# Substitutions in a minibinder against a small secreted protein from leotiomyceta

The target was a small secreted protein from leotiomyceta, possibly just one domain of it: MYFSKNTIFALVASVGLVSAALPKANEYQSHDCSGNLNYGHHAFDLHMVTMDDSSHSVYQAGTGWYLFEGKTGNGGRCEGEILGTVISGTSNCLDLDNTFPGKRIRCLCNPLIGANTNGINSCQYA

The starting design was a 64-residue minibinder: MFTDAELLENFFRNTKTGEIVQVLSFLLRDDRGRRWLLVMRIDNKVATGQPEDEFAREFVPHFQ

Structure prediction before any mutation:
């Protein structure tokens, strides 16, 4: 099979962009994202990711997240109070229990999924 | 007290422990009216919350 320089660059660039850009929210039972993965969430179209009650930290990457106190149930939607945000372009472990006094992060919402062209935030209108 | 720009644009060092941190974002105010900061330790990249007034007493800007 014959490759041109342009084909090789396009393939490398596509792979690099995909691996660096995908939203991630991997849950752990520890408070510091150590130990075995509890639940993995890593996909282009992650919108709302509910935290299992046995999870105590989440490794986030690939997008910005609104940090919700509530969830409608596992696999459901974010609800209740927005405790804060994580800006796109960072990757780190979030301690779900020790971020705000008396409250726990129960759901991460990616505002870029489901946003309309008028900029209405998909995490706050649903 | 640091400005929001200073908080977000600088690394900070704990004056007692030498711990280096970054402020990632702002959180809600607690029942005592204190705003909380989302603070990440650089050594392990784990983020937790801390009241802004406590942060300002414990940390100074860290320049390279």
């Amino acid at each position: 099979m014959y490759f041109s320089k342009n084909t090789i660059f396009a393939l490398v660039a596509s792979v690099g962009l995909v691996s660096a850009a995908l939203p991630k929210a991997n849950e752990y039972q520890s408070h510091d994202c150590s130990g075995n993965l509890n639940y993995g969430h890593h996909a282009f179209d992650l919108h709302m990711v509910t935290m299992d009650d046995s999870s105590h930290s989440v490794y986030q990457a690939g997008t910005g997240w609104y940090l919700f106190e509530g969830k409608t149930g596992n696999g459901g939607r974010c609800e209740g109070e927005i405790l804060g945000t994580v800006i796109s372009g960072t990757s780190n472990c979030l301690d779900l229990d020790n971020t705000f006094p008396g409250k726990r992060i129960r759901c991460l919402c990616n505002p870029l999924i489901g946003a309309n062209t008028n900029g209405i935030n998909s995490c706050q209108y649903a | 007290m640091f400005t929001d720009a200073e908080l977000l644009e600088n690394f900070f060092r704990n004056t007692k422990t030498g711990e280096i941190v970054q402020v990632l974002s702002f959180l809600l105010r607690d029942d005592r009216g204190r705003r909380w900061l989302l603070v990440m330790r650089i050594d392990n990249k784990v983020a937790t919350g801390q009241p802004e007034d406590e942060f300002a007493r414990e940390f100074v800007p860290h320049f390279q």

All structures, and all calls on whether a change helped or hurt binding, were computed rather than measured.

## Thr48Arg + Phe63His

Thr48Arg + Phe63His was classified as strongly affinity-reducing in the prediction. Binder Thr48, on strand 4, had rested against the target's Asp95 and Asn98, while Phe63 sat in a binder loop without lasting target contact. The variant could not be placed reliably on the target, so neither substitution could be singled out. The starting design remained the baseline.

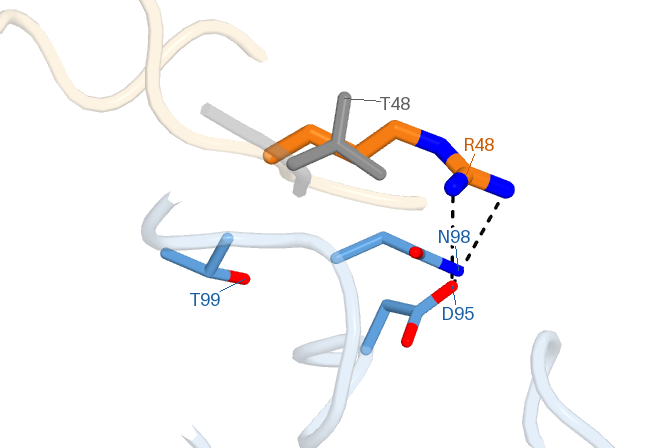
Thr48Arg beside target Asp95, Asn98 and Thr99, with the old side chain in gray, the new one in orange and target residues in blue. In every panel, a dashed line is a polar contact in that particular model; some don't hold up in repeat predictions, and the text doesn't count them.

## Phe12His

For Phe12His, the predicted binding verdict was favorable. Position 12 lay on binder strand 1, and neither residue made a consistent contact with the target, so the contacts did not explain the gain. A smaller, more polar ring may have suited the binder's own fold. His12 was carried forward into the new baseline.

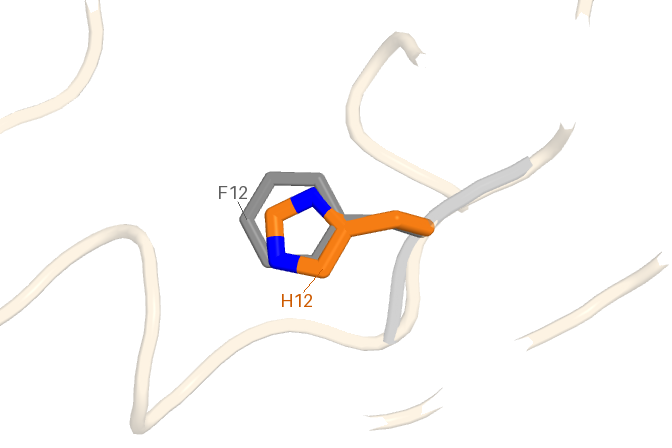
Phe12His, with no target residue near enough to be drawn.

## Ala47Tyr

Ala47Tyr came out as probably a much worse binder in the modelling. Ala47, on binder strand 4, had formed main-chain hydrogen bonds with the target's Cys93 and Asp95, pairing strand with strand. With tyrosine, no dependable complex emerged. Such pairing holds the chains close together, and I would infer that there was room for a methyl group but not a large ring. Ala47 stayed.

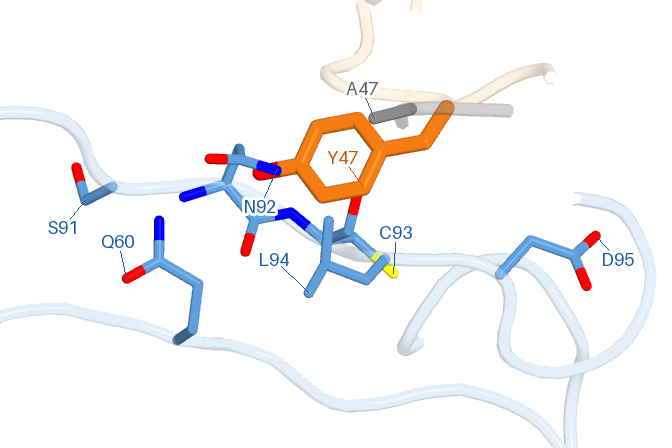
Ala47Tyr laid onto the earlier design's pose, with target Gln60 and Ser91 through Asp95.

## Leu27Arg + Thr48Glu

The computed classification for Leu27Arg + Thr48Glu was strongly affinity-reducing. Leu27, on binder strand 2, had leaned against the target's Thr99, and Thr48 against its Asp95 and Asn98. The variant had no well-defined binding position. Arginine put a charge where a hydrophobic contact had been, and glutamate might have been repelled by Asp95, but their effects could not be separated. Neither was kept.

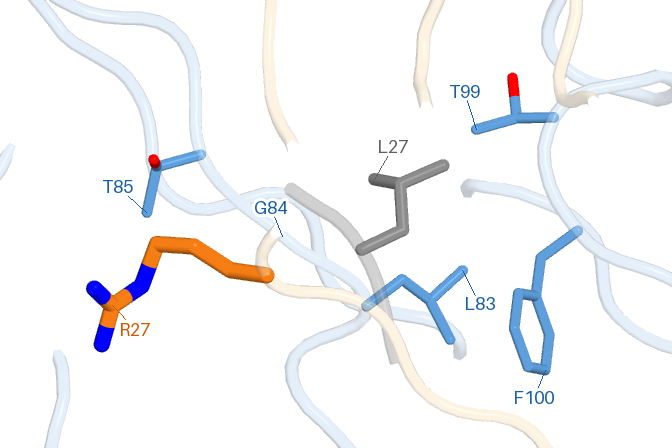
Leu27Arg overlaid on the earlier design's pose, with target Leu83, Gly84, Thr85, Thr99 and Phe100.

## Leu27Glu

Looking at Leu27Glu, the modelled verdict on binding was very unfavorable. Leucine's contact with target Thr99 gave way to an uncertain placement of the whole binder. This single change suggested that position 27 suited a nonpolar side chain, since a carboxylate is costly to shield from water without a compensating partner. That reading also fitted the earlier arginine variant. The baseline kept Leu27.

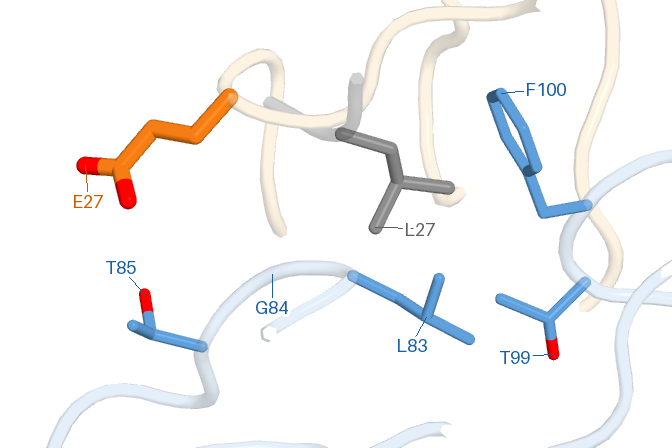
Leu27Glu on the earlier design's pose, near target Leu83, Thr85, Thr99 and Phe100.

## Leu28Phe

Leu28Phe was predicted to be a much poorer binder. Leu28, on binder strand 2, had nestled against the target's Glu81, Leu83 and Phe100 while its backbone hydrogen-bonded to that of Leu83. Phenylalanine yielded no trustworthy arrangement of the two proteins. Both residues are hydrophobic, so shape was the likelier problem: a broad, rigid ring may not have fitted while the backbones stayed paired. It was dropped.

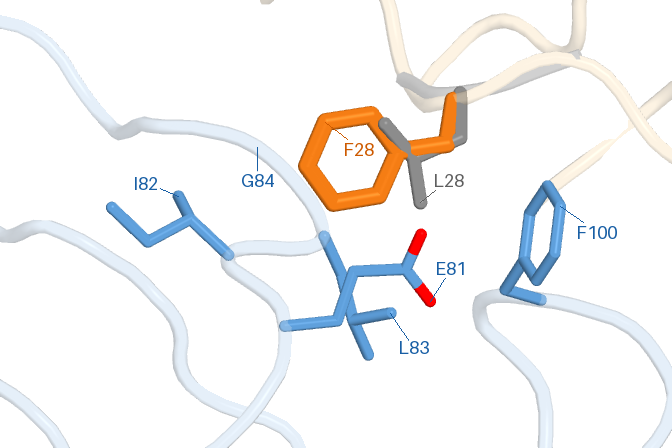
Leu28Phe superimposed on the earlier design's pose, with target Glu81 through Gly84 and Phe100.

## Leu28Lys + Thr48Arg

Leu28Lys + Thr48Arg was classed as affinity-enhancing by the calculation. Binder Lys28 preserved the backbone bond to target Leu83 and the contacts with Leu83 and Phe100, though not the one with Glu81. Binder Arg48 still lay against target Asp95 and Asn98, and added a salt bridge to Asp95. Elsewhere, binder Leu27 gained contact with target Leu83, and binder Lys45 lost contact with target Asn92.

Lysine's flexible hydrocarbon stem can stand in for leucine while its charged tip reaches water, and arginine is a natural partner for aspartate. Either could have contributed, and both entered the baseline. Arg48 had fared very badly alongside His63 and without His12, so its context evidently mattered.

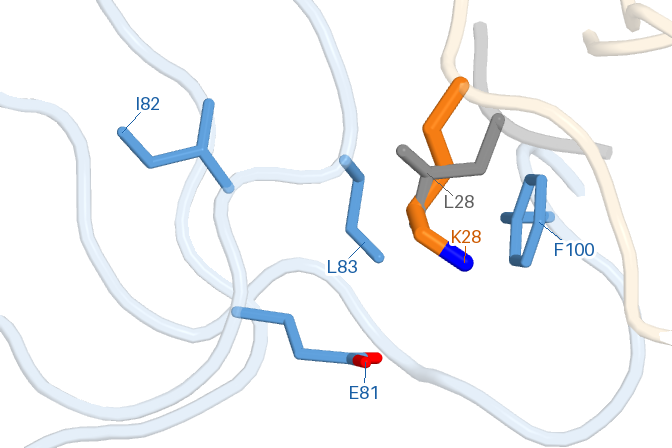
Leu28Lys with target Glu81, Ile82, Leu83 and Phe100.

## Leu38Val + Lys45Ile

For Leu38Val + Lys45Ile, the computed binding verdict was strongly unfavorable. Leu38, on binder strand 3, had touched the target's Leu94, and Lys45, on strand 4, had been bonded backbone to backbone with its Cys93. The variant's docking was unresolved. Valine may have been too short to reach Leu94, or branched isoleucine may have crowded the strand pairing. The baseline was unchanged.

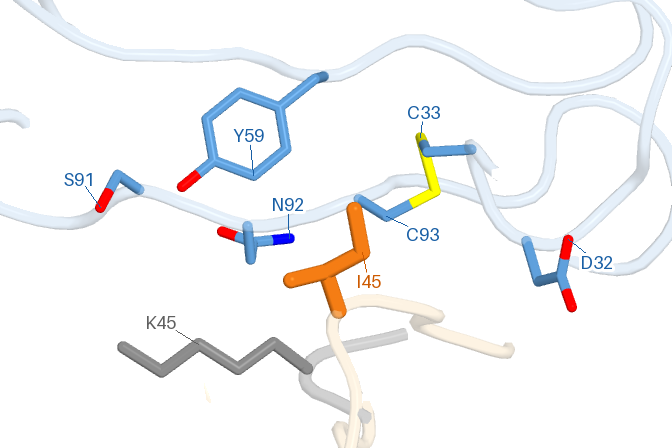
Lys45Ile laid onto the earlier design's pose, with target Asp32, Cys33, Tyr59 and Ser91 through Cys93.

## Lys28Pro + Lys45Gly

Lys28Pro + Lys45Gly probably bound much less well, according to the prediction. Both binder lysines had made main-chain hydrogen bonds, Lys28 to target Leu83 and Lys45 to target Cys93, and the variant settled into no reliable complex. Proline lacks an amide hydrogen and glycine makes a strand more flexible, so either might have undermined the pairing. Both lysines stayed.

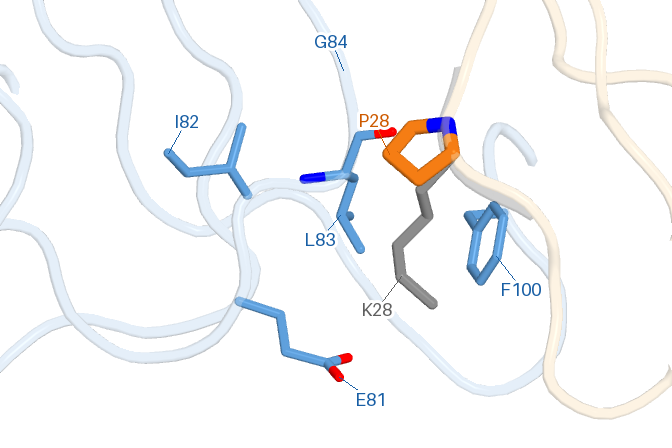
Lys28Pro overlaid on the earlier design's pose, with target Glu81 through Gly84 and Phe100.

## Arg48His

Arg48His fell into the affinity-reducing class in the model. Binder Arg48 had contacted target Asp95 and Asn98, with a salt bridge to the aspartate, whereas His48 only grazed Asn98 and Thr99. Histidine is shorter and mostly uncharged at neutral pH, which plausibly explained the lost bridge. This supported a useful role for arginine in this baseline, and it was retained.

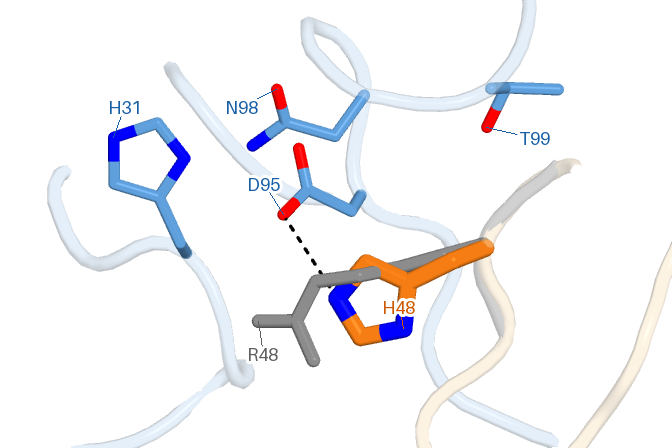
Arg48His with target His31, Asp95, Asn98 and Thr99.

## Lys28Tyr

Looking at Lys28Tyr, the predicted verdict was heavily unfavorable. Binder Lys28 had lain against target Leu83 and Phe100, but with tyrosine the binding geometry became uncertain. Phenylalanine and tyrosine had now each done this alone, while leucine and lysine were accommodated. The site appeared to prefer a flexible aliphatic chain to an aromatic ring, and Lys28 remained.

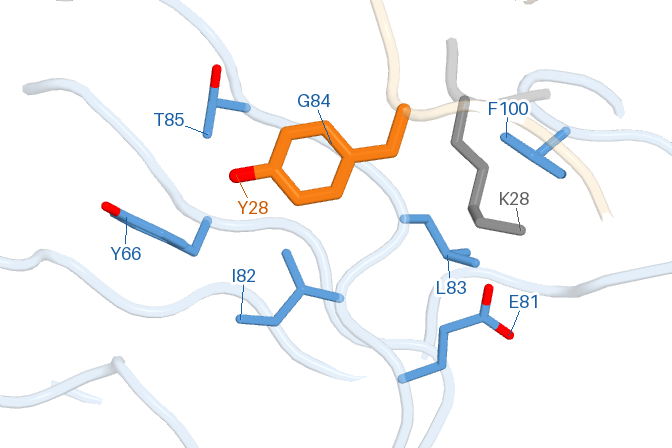
Lys28Tyr with target Tyr66, Glu81 through Thr85 and Phe100.

## Trp36Phe + Ala47Leu

Trp36Phe + Ala47Leu was expected to be a far weaker binder. Trp36, on binder strand 3, had covered the target's Phe100 and Pro101, and Ala47 had paired with its Cys93 and Asp95. No convincing complex was found. The smaller ring offered less hydrophobic surface, while leucine added bulk where tyrosine had already fared badly. The pair did not reveal which mattered, and it was discarded.

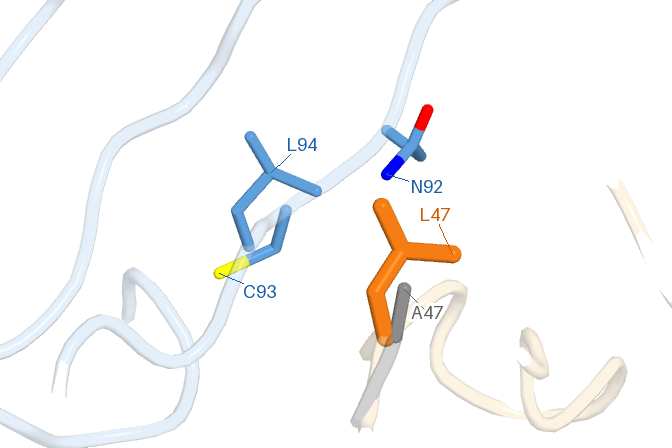
Ala47Leu on the earlier design's pose, with target Asn92, Cys93 and Leu94.

## Val46Gln

The predicted classification for Val46Gln was strongly affinity-reducing. Like valine, Gln46 on binder strand 4 touched target Asp32 and Cys93, and it added a hydrogen bond to the Asp32 backbone. However, binder Ala47 lost its main-chain bond to target Asp95. Binder Leu27 also traded target Leu83 and Thr99 for Phe100, while binder Leu24 and Ser25 picked up contacts with target Thr90 and Ile87, respectively.

My reading is that strand-favoring valine had helped hold the pairing in place, and that the new contacts did not make up for the shift. Val46 was kept.

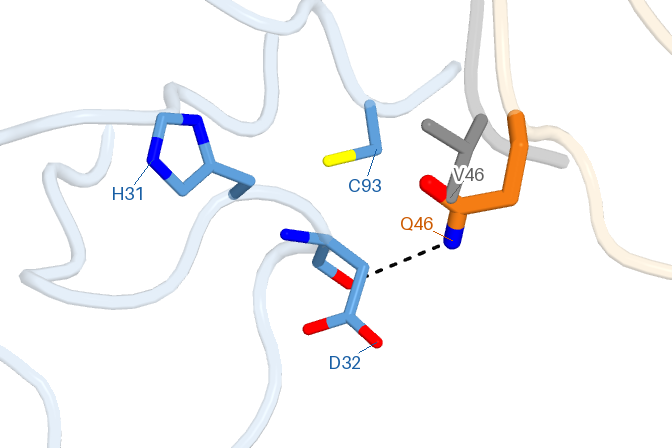
Val46Gln with target His31, Asp32 and Cys93.

## Lys28Leu + Lys45Gly

For Lys28Leu + Lys45Gly, the modelled binding verdict was very unfavorable. Binder Leu28 kept lysine's interactions with target Leu83 and Phe100 and also reached Glu81 and Ile82. Binder Gly45 kept the backbone bond to target Cys93, while binder Leu27 lost touch with target Leu83.

These modest changes did not readily explain so large a drop. Leucine had been accommodated in earlier baselines, which made glycine's flexibility a suspect, but giving up Lys28 could also have mattered. Neither substitution was carried forward.

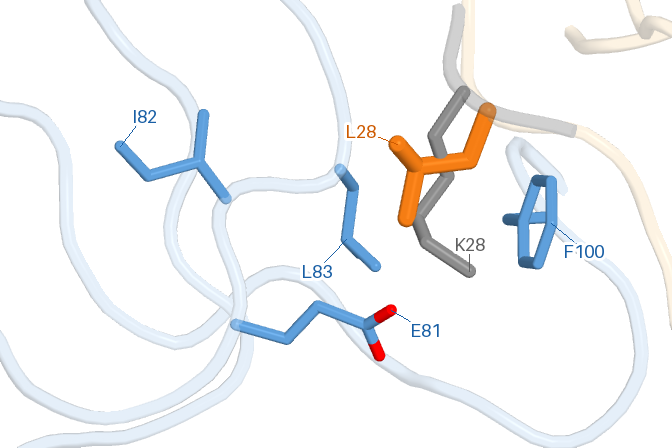
Lys28Leu with target Glu81, Ile82, Leu83 and Phe100.

## Lys28Pro + Val46Gln

Lys28Pro + Val46Gln was probably a much worse binder by the computed ranking. Binder Lys28 had engaged target Leu83 and Phe100, and Val46 had met target Asp32 and Cys93. The variant could not be positioned with any certainty. Gln46 alone had been very unfavorable but still gave a defined complex, so proline likely added damage by distorting strand 2. The baseline stood.

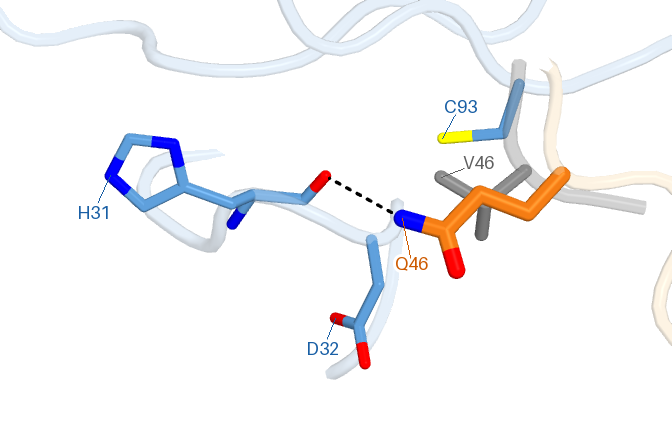
Val46Gln with target His31, Asp32 and Cys93.

## Phe26Trp + Ala47Leu

Phe26Trp + Ala47Leu was classified computationally as sharply affinity-reducing. Phe26, on binder strand 2, had only brushed the target's Gly84 and Thr85, whereas Ala47 had been hydrogen-bonded to its Cys93 and Asp95. The variant had no dependable binding mode. Both substitutions added bulk near paired strands, so crowding at either was possible. Neither was adopted.

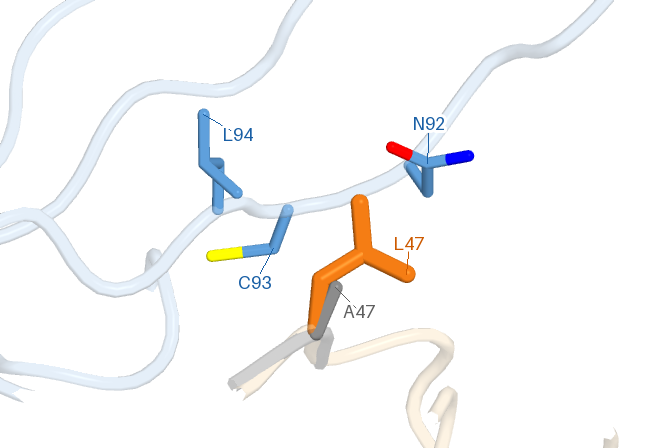
Ala47Leu next to target Asn92, Cys93 and Leu94.

## Ala47Leu

Looking at Ala47Leu alone, the predicted binding verdict was strongly unfavorable. In place of binder Ala47's pairing with target Cys93 and Asp95, there was again no reliable complex. Leucine was therefore sufficient to account for both double variants that contained it, leaving the effects of Phe36 and Trp26 unknown. Together with the tyrosine result, this pointed to a tight size limit, and Ala47 stayed.

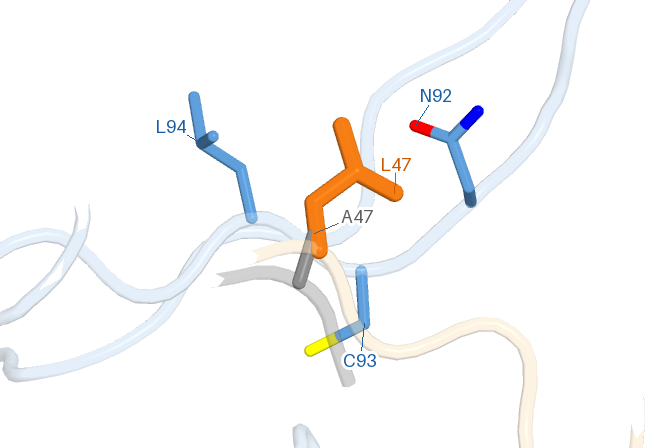
Ala47Leu with target Asn92, Cys93 and Leu94.

## The resulting design

The best design carried Phe12His + Leu28Lys + Thr48Arg. It was predicted to bind far better than the starting design, and its modelled interface was confident.

Its sequence was: MFTDAELLENFHRNTKTGEIVQVLSFLKRDDRGRRWLLVMRIDNKVARGQPEDEFAREFVPHFQ

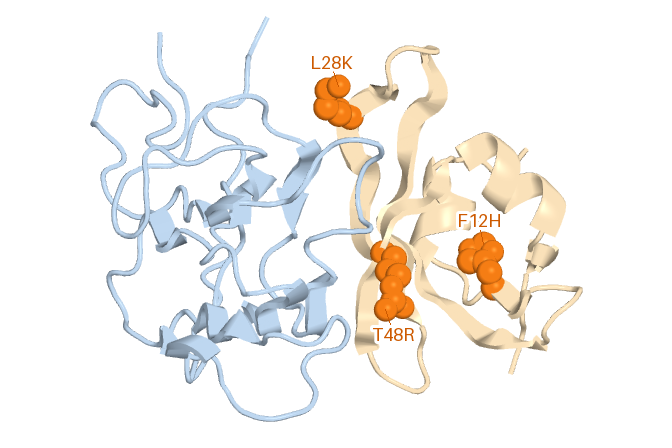
The whole final complex, with the target in pale blue, the binder in pale orange and side chains that differ from the start as orange spheres.

## What this target wants from a binder

The predictions favored a binder that paired its backbone with the target's. Binder Lys45, Ala47 and Gly49 ran along target Cys93, Asp95 and Asn98, while binder Lys28 and Ser25 bonded to the main chain of target Leu83 and Thr85. On strand 4, the preferred side chains were small alanine at 47, strand-forming valine at 46, and long, positive arginine at 48 facing target Asp95.

Around the target's Leu83, Thr99, Phe100 and Pro101, the favored design used nonpolar leucine at binder position 27, a flexible chain such as lysine at 28, and tryptophan at 36. Binder Leu38 and Met40 covered target Leu94 and Asn92, although the requirements at 36, 38, 40 and 45 were never isolated. His12 was favored without any lasting target contact.

The predictions argued against bulk at binder position 47, aromatic rings at 28, glutamate at 27, glutamine at 46 and histidine at 48. Proline at 28 and glycine at 45 also looked risky, though they appeared only in combinations. Overall, they favored preserving the strand pairing over adding contacts at its expense.